Biochemist: How does a binder grip a surface where lysines and arginines sit among acidic side chains and exposed tyrosines? Burying a charge costs it its water, and this site on bacterial bis(5'-nucleosyl)-tetraphosphatase (symmetrical) has charges of both signs.

The target sequence is: MDWEKLTEQIREYTKKSVKKSRYEHSKRVAEMCAKICRLCGLDDRAGYLAGIGHDMCKDLPYDEMIRIAKRDGNPISQMELENPSLLHGRAAAVVMKEKFGIKDNDILEAVANHTSGIEKMCDLTKALFLADKIEPGRPQSTSEYREKLLAMPLSKMFYSVFEENYQYLLKKGYEIYPNTERMLEYYRKQAFGAEK

The starting design, an 84-residue helical minibinder, is: GREDAMEEVREAIDAMAEVAEKIEELARSGPGPGGRDARREIRHALARIQDDIEFLRDSGEIPPDVIEELFRTLEAAQRAFRRL

The two are predicted to dock like this:
């Protein structure tokens, strides 16, 4: 795989496809995801590529987002029909595979699931989820916050941010995927073992 | 930078004004098959506006009081839509 060429193709596609502020966010996510990958023994080139392209479909019309996401062969839930922006990751993974020939299953999984995660997800998906929530442009992401967080093992980093995000969504009354509480327990166990 | 973020604020304001007009039009038209398509389009527009305001808030480039006013305006539109 020619990482430099492919990354530049993804970067240029994202830049043309989304509003300027989202492109700037995507650059910060790419850098943060690459950093997390380096700290955790993952391929930082994969982290950067996934990060720079993760939101490439976010500004698409919702009907188009639905049509693209369907091509991954997975069903679209009622929650997703009511909130089609939830499909932007799945749509981006389809575009990465079909238009850019990306076959790396970890990249495709990470991009498809970066917003909410999934059970038994790969470490690249954890890194991308983290990067999206903690990139330096986020108001809550101070240097002190990131320094403390990034000193943890990946499983603890992920659980910490996932749990914080869950509490935020509950406080604001946002819709939450039905399996989220099961995921909280799964990743709590991964981070801390079978403790109460 | 800041100029680009403020342009996006203006775009959000314009989108909310447009969707408010569509809500009023649907209220006058009443229920029907064309009304279901209009409701879905309004729901999608409101959801898009919410996502855009949340993104602007999370960018850290917009003063919190401007973000609060954007959310207040969106909540008024959402309440109007729910009354349909």
């Amino acid at each position: 795989m020619d990482w430099e060429k492919l990354t530049e193709q993804i970067r240029e596609y994202t830049k043309k496809s989304v509003k300027k502020s989202r492109y700037e966010h995507s650059k910060r996510v790419a850098e943060m995801c690459a950093k997390i990958c380096r700290l955790c023994g993952l391929d930082d080139r994969a982290g950067y590529l996934a990060g720079i392209g993760h939101d490439m479909c976010k500004d698409l019309p919702y009907d188009e987002m639905i049509r693209i996401a369907k091509r991954d062969g997975n069903p679209i839930s009622q929650m997703e029909l009511e909130n089609p922006s939830l499909l932007h990751g799945r749509a981006a993974a389809v575009v990465m595979k079909e238009k850019f020939g990306i076959k790396d299953n970890d990249i495709l999984e990470a991009v498809a699931n970066h917003t909410s995660g999934i059970e038994k997800m790969c470490d690249l998906t954890k890194a991308l989820f983290l990067a999206d929530k903690i990139e330096p442009g986020r108001p809550q992401s101070t240097s002190e916050y990131r320094e403390k967080l990034l000193a943890m093992p990946l499983s603890k980093m992920f659980y910490s941010v996932f749990e914080e995000n869950y509490q935020y969504l509950l406080k604001k009354g946002y819709e939450i995927y039905p399996n989220t509480e099961r995921m909280l327990e799964y990743y709590r166990k991964q981070a801390f073992g079978a403790e109460k | 930078g800041r100029e680009d973020a403020m342009e996006e604020v203006r775009e959000a304001i314009d989108a909310m004004a447009e969707v408010a007009e569509k809500i009023e039009e649907l209220a006058r038209s009443g229920p029907g098959p064309g009304g279901r398509d209009a409701r879905r389009e309004i729901r999608h527009a409101l959801a898009r506006i919410q996502d855009d305001i949340e993104f602007l808030r999370d960018s850290g480039e917009i003063p919190p009081d401007v973000i609060e006013e954007l959310f207040r305006t969106l909540e008024a539109a959402q309440r109007a839509f729910r009354r349909l």

Structural biologist: All structures and outcomes here are computed, not measured, with changes in binding inferred from how a model scores each variant's interface. Each step begins from the best design so far, and its substitutions carry forward only if it scores above that design.

Biochemist: What does R48L, in the binder's second helix, do?

Structural biologist: It scores below the starting design. Binder Arg48 hydrogen-bonds to the backbone of target Lys58 and Leu60, lies against Asp59 and Tyr62, and forms a salt bridge with Asp59. Leucine can offer none of those polar interactions, which probably explains the drop, though the variant cannot be placed reliably.

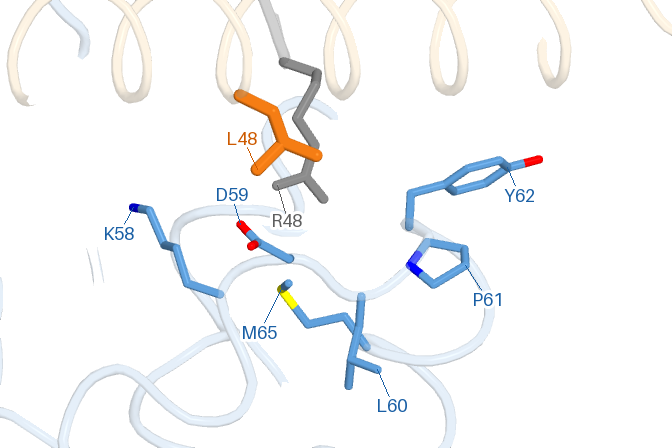
R48L is shown near target Lys58, Asp59, Leu60 and Tyr62, with the old side chain gray, the new one orange and target residues blue. Only one of the repeated predictions is pictured each time, with dashes for its possible hydrogen bonds; the text counts only contacts that most of the models share.

Biochemist: And E8D/R48K, which keeps both charges?

Structural biologist: This also scores below the start, and its binding mode is uncertain. Glu8, in the binder's first helix, originally pairs with target Lys19 and hydrogen-bonds to Ser21. Aspartate has less reach, while lysine lacks arginine's broad array of hydrogen-bond donors. Either difference could matter.

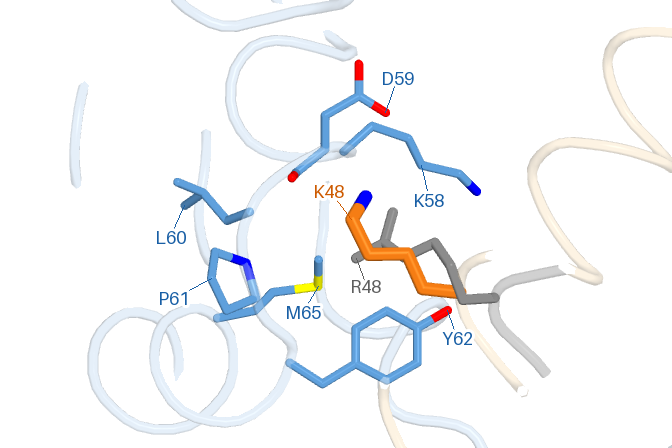
R48K is shown beside target Lys58, Asp59, Leu60 and Tyr62.

Biochemist: What about H44Y, in the second helix?

Structural biologist: It scores above the start and becomes the best design so far. Binder His44 rests against target Tyr62 alone, whereas tyrosine reaches Pro84 too. The larger ring plausibly covers more of this nonpolar patch.

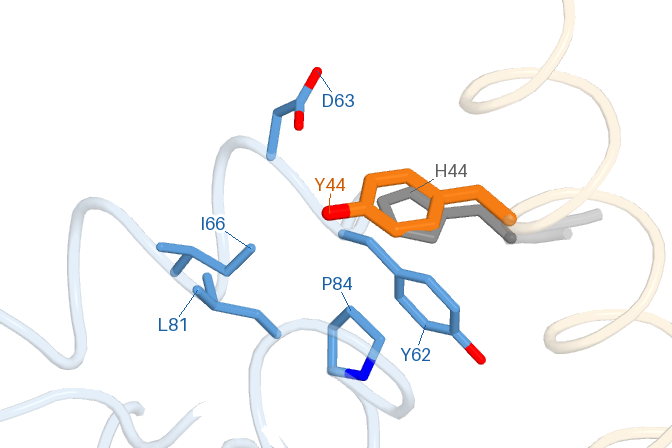
H44Y is shown with target Tyr62, Asp63 and Pro84.

Biochemist: With Tyr44 in place, how does E8Q fare?

Structural biologist: The variant scores below the best design so far. Glutamine still touches target Lys19 and hydrogen-bonds to Ser21, but loses glutamate's bond to the Ser21 backbone. Binder Asp4 also comes away from target Lys20. A carboxylate may suit this lysine-rich stretch better than a neutral amide.

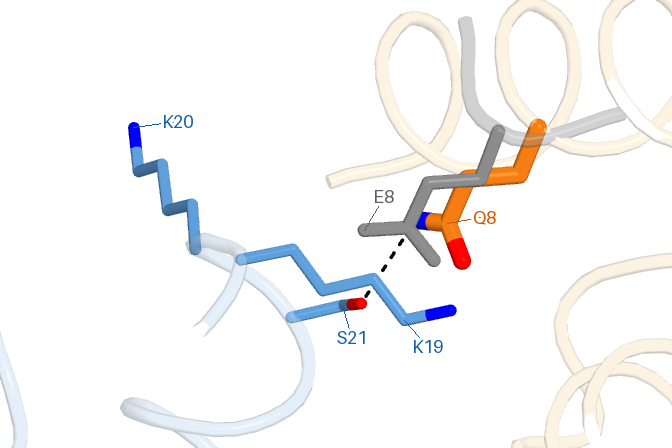
E8Q is shown beside target Lys19, Lys20 and Ser21.

Biochemist: And D4L, a turn earlier in that helix?

Structural biologist: It scores about level, so Asp4 stays. Aspartate lies against target Lys20, and leucine contacts both Lys20 and Ser21. The added contact brings no apparent benefit, suggesting a tolerant position.

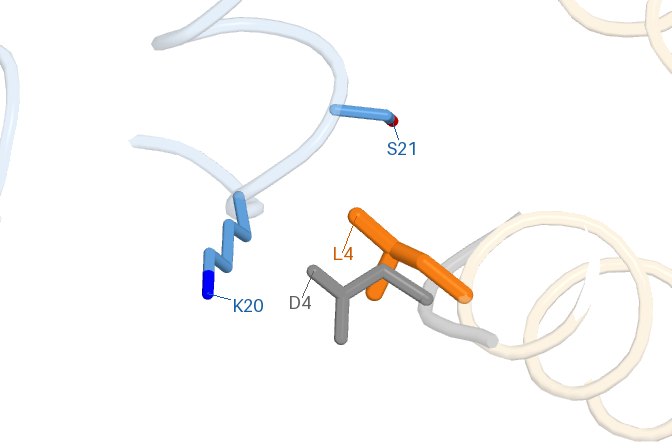
D4L is shown next to target Lys20 and Ser21.

Biochemist: What happens with E54R/R57E, a swap of charges along the second helix?

Structural biologist: It scores far above the best design so far, and both substitutions carry forward. Binder Arg57 sits near the like charge of target Lys172. Glu57 turns that into a salt bridge, keeps a hydrogen bond to Tyr168 and adds one to Tyr174. Binder Arg54 gives up glutamate's hydrogen bond to target Tyr174, but still lies against it and pairs with Glu175. Binder Asp58 also gains a bond to target Tyr168. Better charge matching is the likely reason, although the two contributions cannot be separated.

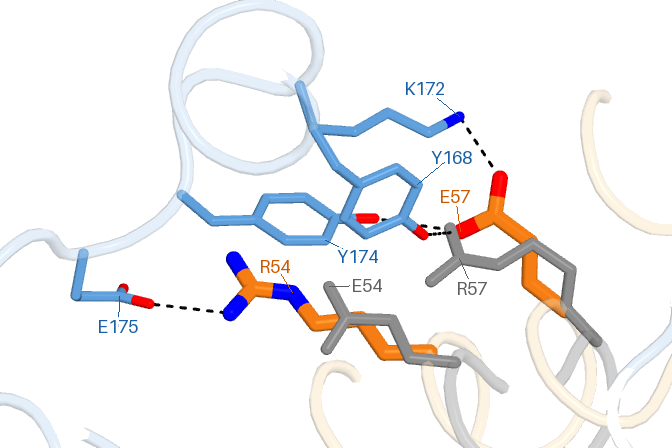
E54R/R57E is shown with target Tyr168, Lys172, Tyr174 and Glu175.

Biochemist: How does Y44F/R54E compare?

Structural biologist: That pair scores below the new best. Binder Phe44 keeps tyrosine's contacts with target Tyr62, Asp63 and Pro84. Binder Glu54 stays against target Tyr174 but loses the bridge to Glu175, and binder Glu57 loses its bond to Tyr174. The contacts point toward the charge reversal, without excluding a role for the missing hydroxyl.

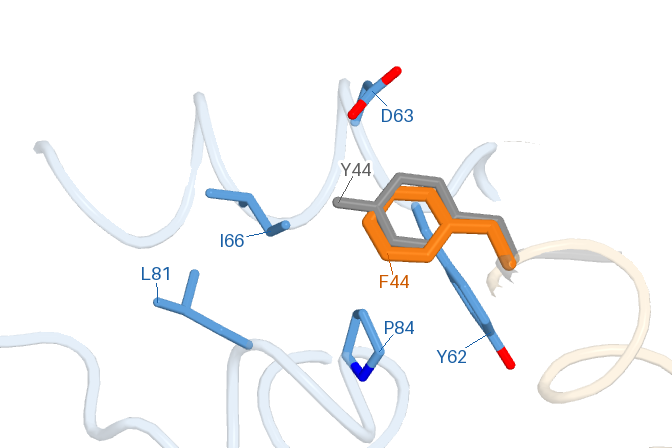
Y44F is shown near target Tyr62, Asp63 and Pro84.

Biochemist: What about E8M/R54M/D58F/G60Q, which extends into the loop after the second helix?

Structural biologist: It scores far below the best design so far. The methionines remain against target Lys19 and Tyr174, but the salt bridges to Lys19 and Glu175 go, as does position 8's bond to Ser21. Binder Phe58 trades a hydrogen bond to target Tyr168 for packing against it and Arg138. Binder Gln60, unlike glycine, bonds to the backbone of target Pro136 and Arg138. The new contacts apparently cannot repay the lost polar pairings.

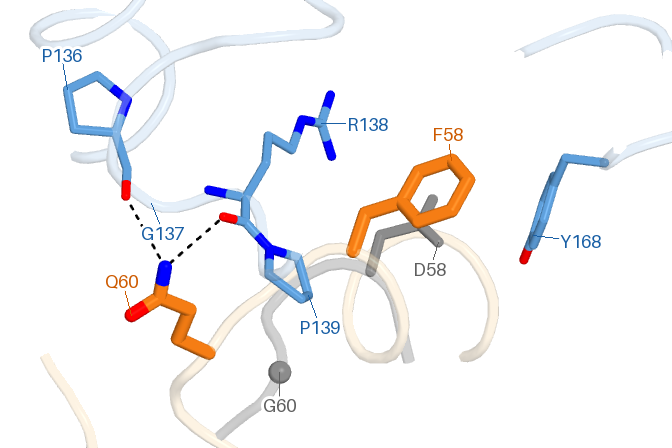
D58F and G60Q are shown with target Pro136, Arg138, Pro139 and Tyr168.

Biochemist: And R40K/G60W?

Structural biologist: The score is essentially unchanged, and neither is kept. Lysine at binder position 40, in the second helix, preserves the salt bridge to target Asp63, so a positive charge may suffice there. Tryptophan, for all its bulk, only grazes target Pro139, as glycine does.

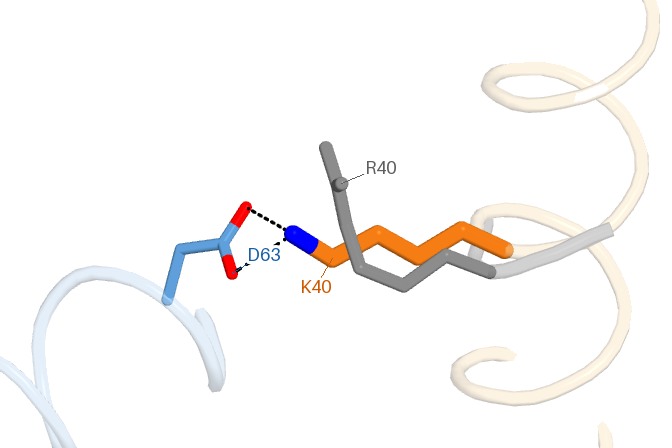
R40K is shown opposite target Asp63.

Biochemist: What does D51E/F55L do in the second helix?

Structural biologist: This step scores far below the best design so far. Binder Asp51 pairs with target Lys58, while binder Phe55 nestles among target Lys19, Ser21, Arg22 and His25. A longer acid might misplace the charge, and leucine might fill the ring's space poorly. The variant's placement is too uncertain to tell.

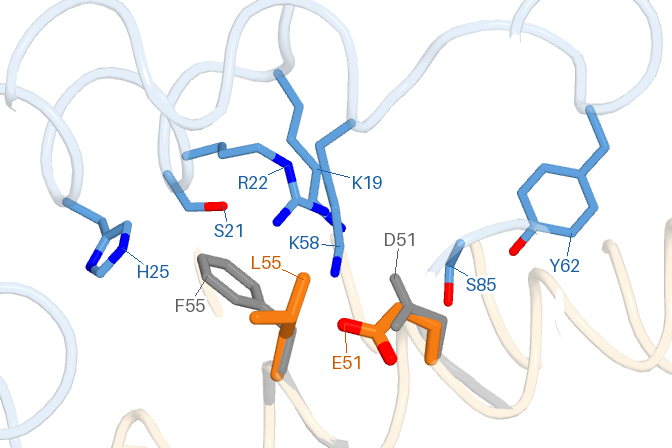
D51E/F55L is laid onto the earlier design's pose, near target Lys19, Ser21, Arg22, His25 and Lys58.

Biochemist: How about Q50M/R54F, in the same helix?

Structural biologist: It too scores far below. Binder Gln50 only brushes target Glu175, and methionine finds no lasting partner. Binder Phe54 keeps the contact with target Tyr174 but cannot pair with Glu175, which suggests that packing alone does not replace arginine.

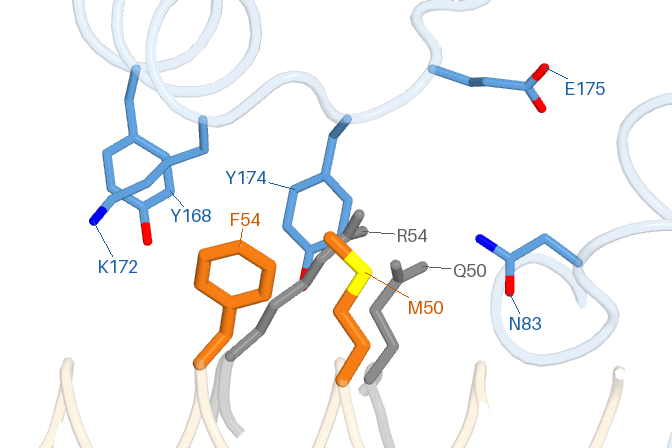
Q50M/R54F is shown with target Asn83, Tyr174 and Glu175.

Biochemist: What comes of E57S/D58M/G60W/F71L?

Structural biologist: Together they score below the best design so far. Binder Ser57 loses glutamate's bridge to target Lys172 and its bonds to Tyr168 and Tyr174. Binder Met58 exchanges a hydrogen bond to target Tyr168 for packing there and on Arg138, which its backbone also bonds to. Binder Trp60 reaches target Ser21, and Leu71, in the binder's third helix, loses a faint contact with target Tyr174. Losing the Glu57 network is a plausible cause, but it is not isolated.

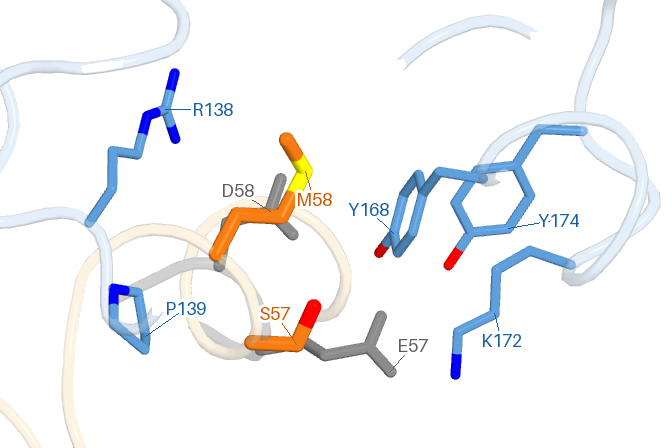
E57S and D58M are shown near target Arg138, Tyr168, Lys172 and Tyr174.

Biochemist: And E8D/A47L/D58E/S59M, spread over the first two helices?

Structural biologist: This combination scores above the best design so far, and all four carry forward. Binder Glu58 forms a salt bridge with target Arg138 in place of the bond to Tyr168. Binder Met59 lies against that arginine, where serine only skims target Gly137 and Pro139. Binder Leu47 adds light contact with target Glu82 through Pro84, and binder Arg43 gains a bond to the Glu82 backbone. Binder Asp8 still contacts target Lys19 and Ser21 but loses the salt bridge. Engaging Arg138 may drive the gain, though no single substitution can claim it.

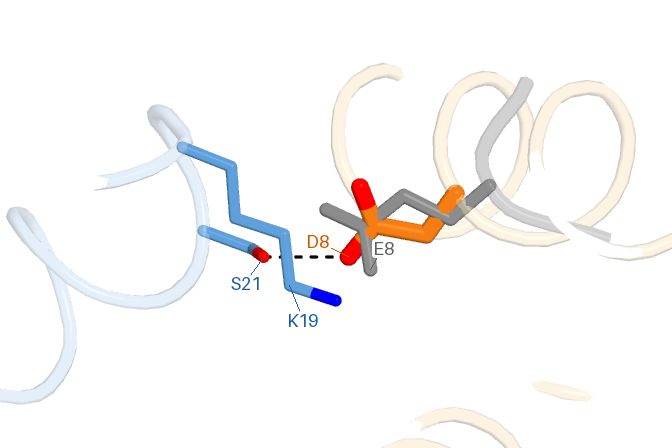
E8D is shown beside target Lys19 and Ser21.

Biochemist: From there, what does R40H/D51F/R54A/G60K do?

Structural biologist: It scores far below that design. The first three substitutions remove salt bridges to target Asp63, Lys58 and Glu175, respectively. In return, binder Phe51 meets target Ser85, and binder Lys60 runs along target Gly137 to Pro139, bonding to the Arg138 backbone. That seems a poor exchange for charge pairs spread along the helix.

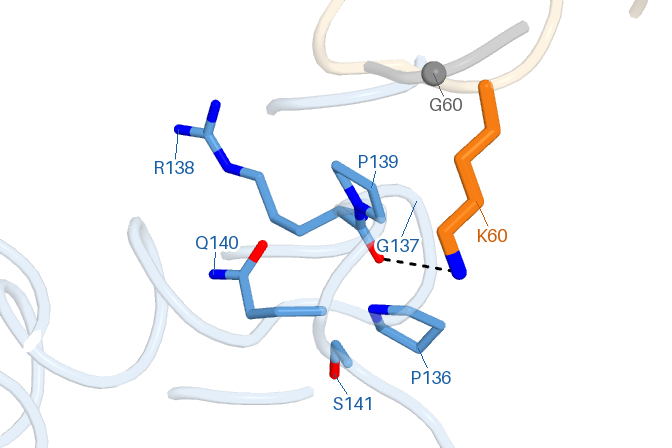
G60K is shown with target Gly137, Arg138 and Pro139.

Biochemist: How does R43M/Q50Y/E57R/M59N fare?

Structural biologist: The result scores below the best design so far. Binder Arg57 keeps a bond to target Tyr174 but again puts a positive charge beside Lys172. Binder Met43 loses the bond to target Glu82, binder Asn59 leaves target Arg138 to bond with Arg28, and binder Tyr50 gains packing on target Tyr174. Renewed repulsion fits the earlier charge swap, although the other losses may contribute.

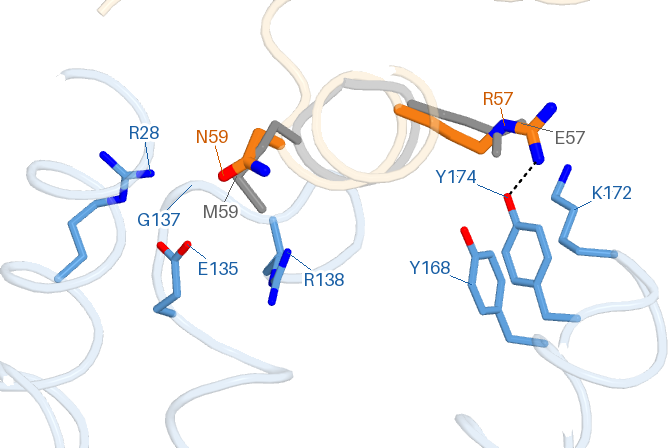
E57R and M59N are shown near target Arg28, Arg138, Lys172 and Tyr174.

Biochemist: And R43K/Y44M/R54F/E58D?

Structural biologist: This scores below the best design so far as well. Binder Lys43 replaces a bond to the backbone of target Glu82 with a salt bridge, and binder Met44 still covers target Tyr62 and Pro84. Binder Asp58 keeps the bridge to target Arg138 and adds a bond to Tyr168. The clearest loss is again at binder position 54, where phenylalanine cannot pair with target Glu175.

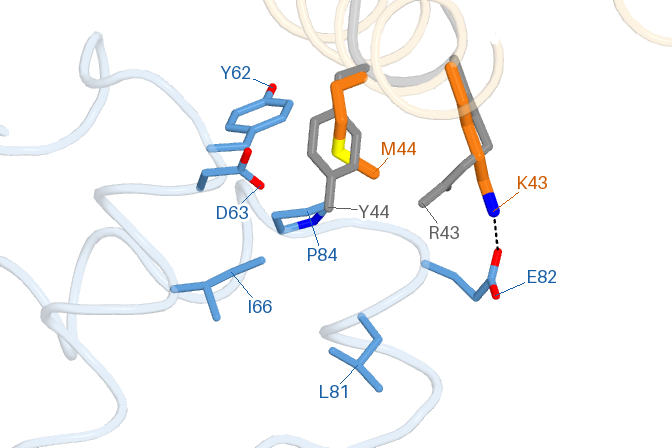
R43K and Y44M are shown with target Tyr62, Glu82 and Pro84.

Biochemist: What about V19A, in the first helix?

Structural biologist: It scores about the same, so binder Val19 stays. Neither side chain makes a persistent contact with the target.

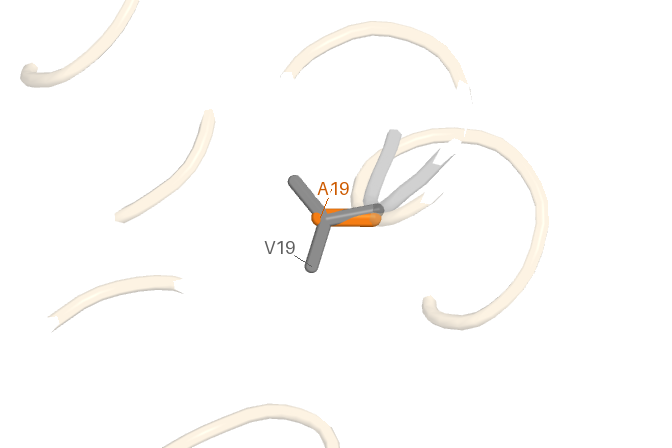
V19A is shown with no target residue close enough to draw.

Biochemist: Which design is best overall?

Structural biologist: The one carrying E8D/H44Y/A47L/E54R/R57E/D58E/S59M. It scores far above the start, and its interface is predicted with confidence.

Its sequence is: GREDAMEDVREAIDAMAEVAEKIEELARSGPGPGGRDARREIRYALLRIQDDIRFLEEMGEIPPDVIEELFRTLEAAQRAFRRL

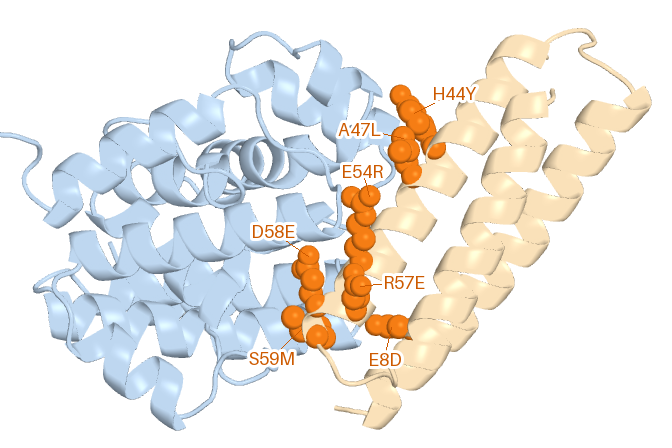
The final complex is shown with the target pale blue, the binder pale orange and side chains that differ from the start as orange spheres.

Biochemist: So what does this target want from a binder?

Structural biologist: The predictions favor a helix whose charges complement the target's, position by position. The strongest evidence is for binder Arg54 and Glu57 together, facing target Glu175 and Lys172 and both contacting Tyr174. Along the same helix, they favor a positive side chain at 40 for target Asp63, aspartate at 51 for target Lys58, and arginine at 48 for the backbone of target Lys58 and Leu60. An acid at 58 and methionine at 59 appear to suit target Arg138.

Between the charges, binder Tyr44 covers target Tyr62 and Pro84, and binder Phe55 sits against target Lys19, Ser21, Arg22 and His25. On the first helix, an acid at 8 is favored beside target Lys19 and Ser21. Many of these preferences rest on grouped substitutions, while binder positions 4 and 19 tolerate the single changes tried.

The predictions disfavor placing like charges opposite target Lys172 or Glu175, and replacing salt bridges with hydrophobic side chains, even when the packing survives.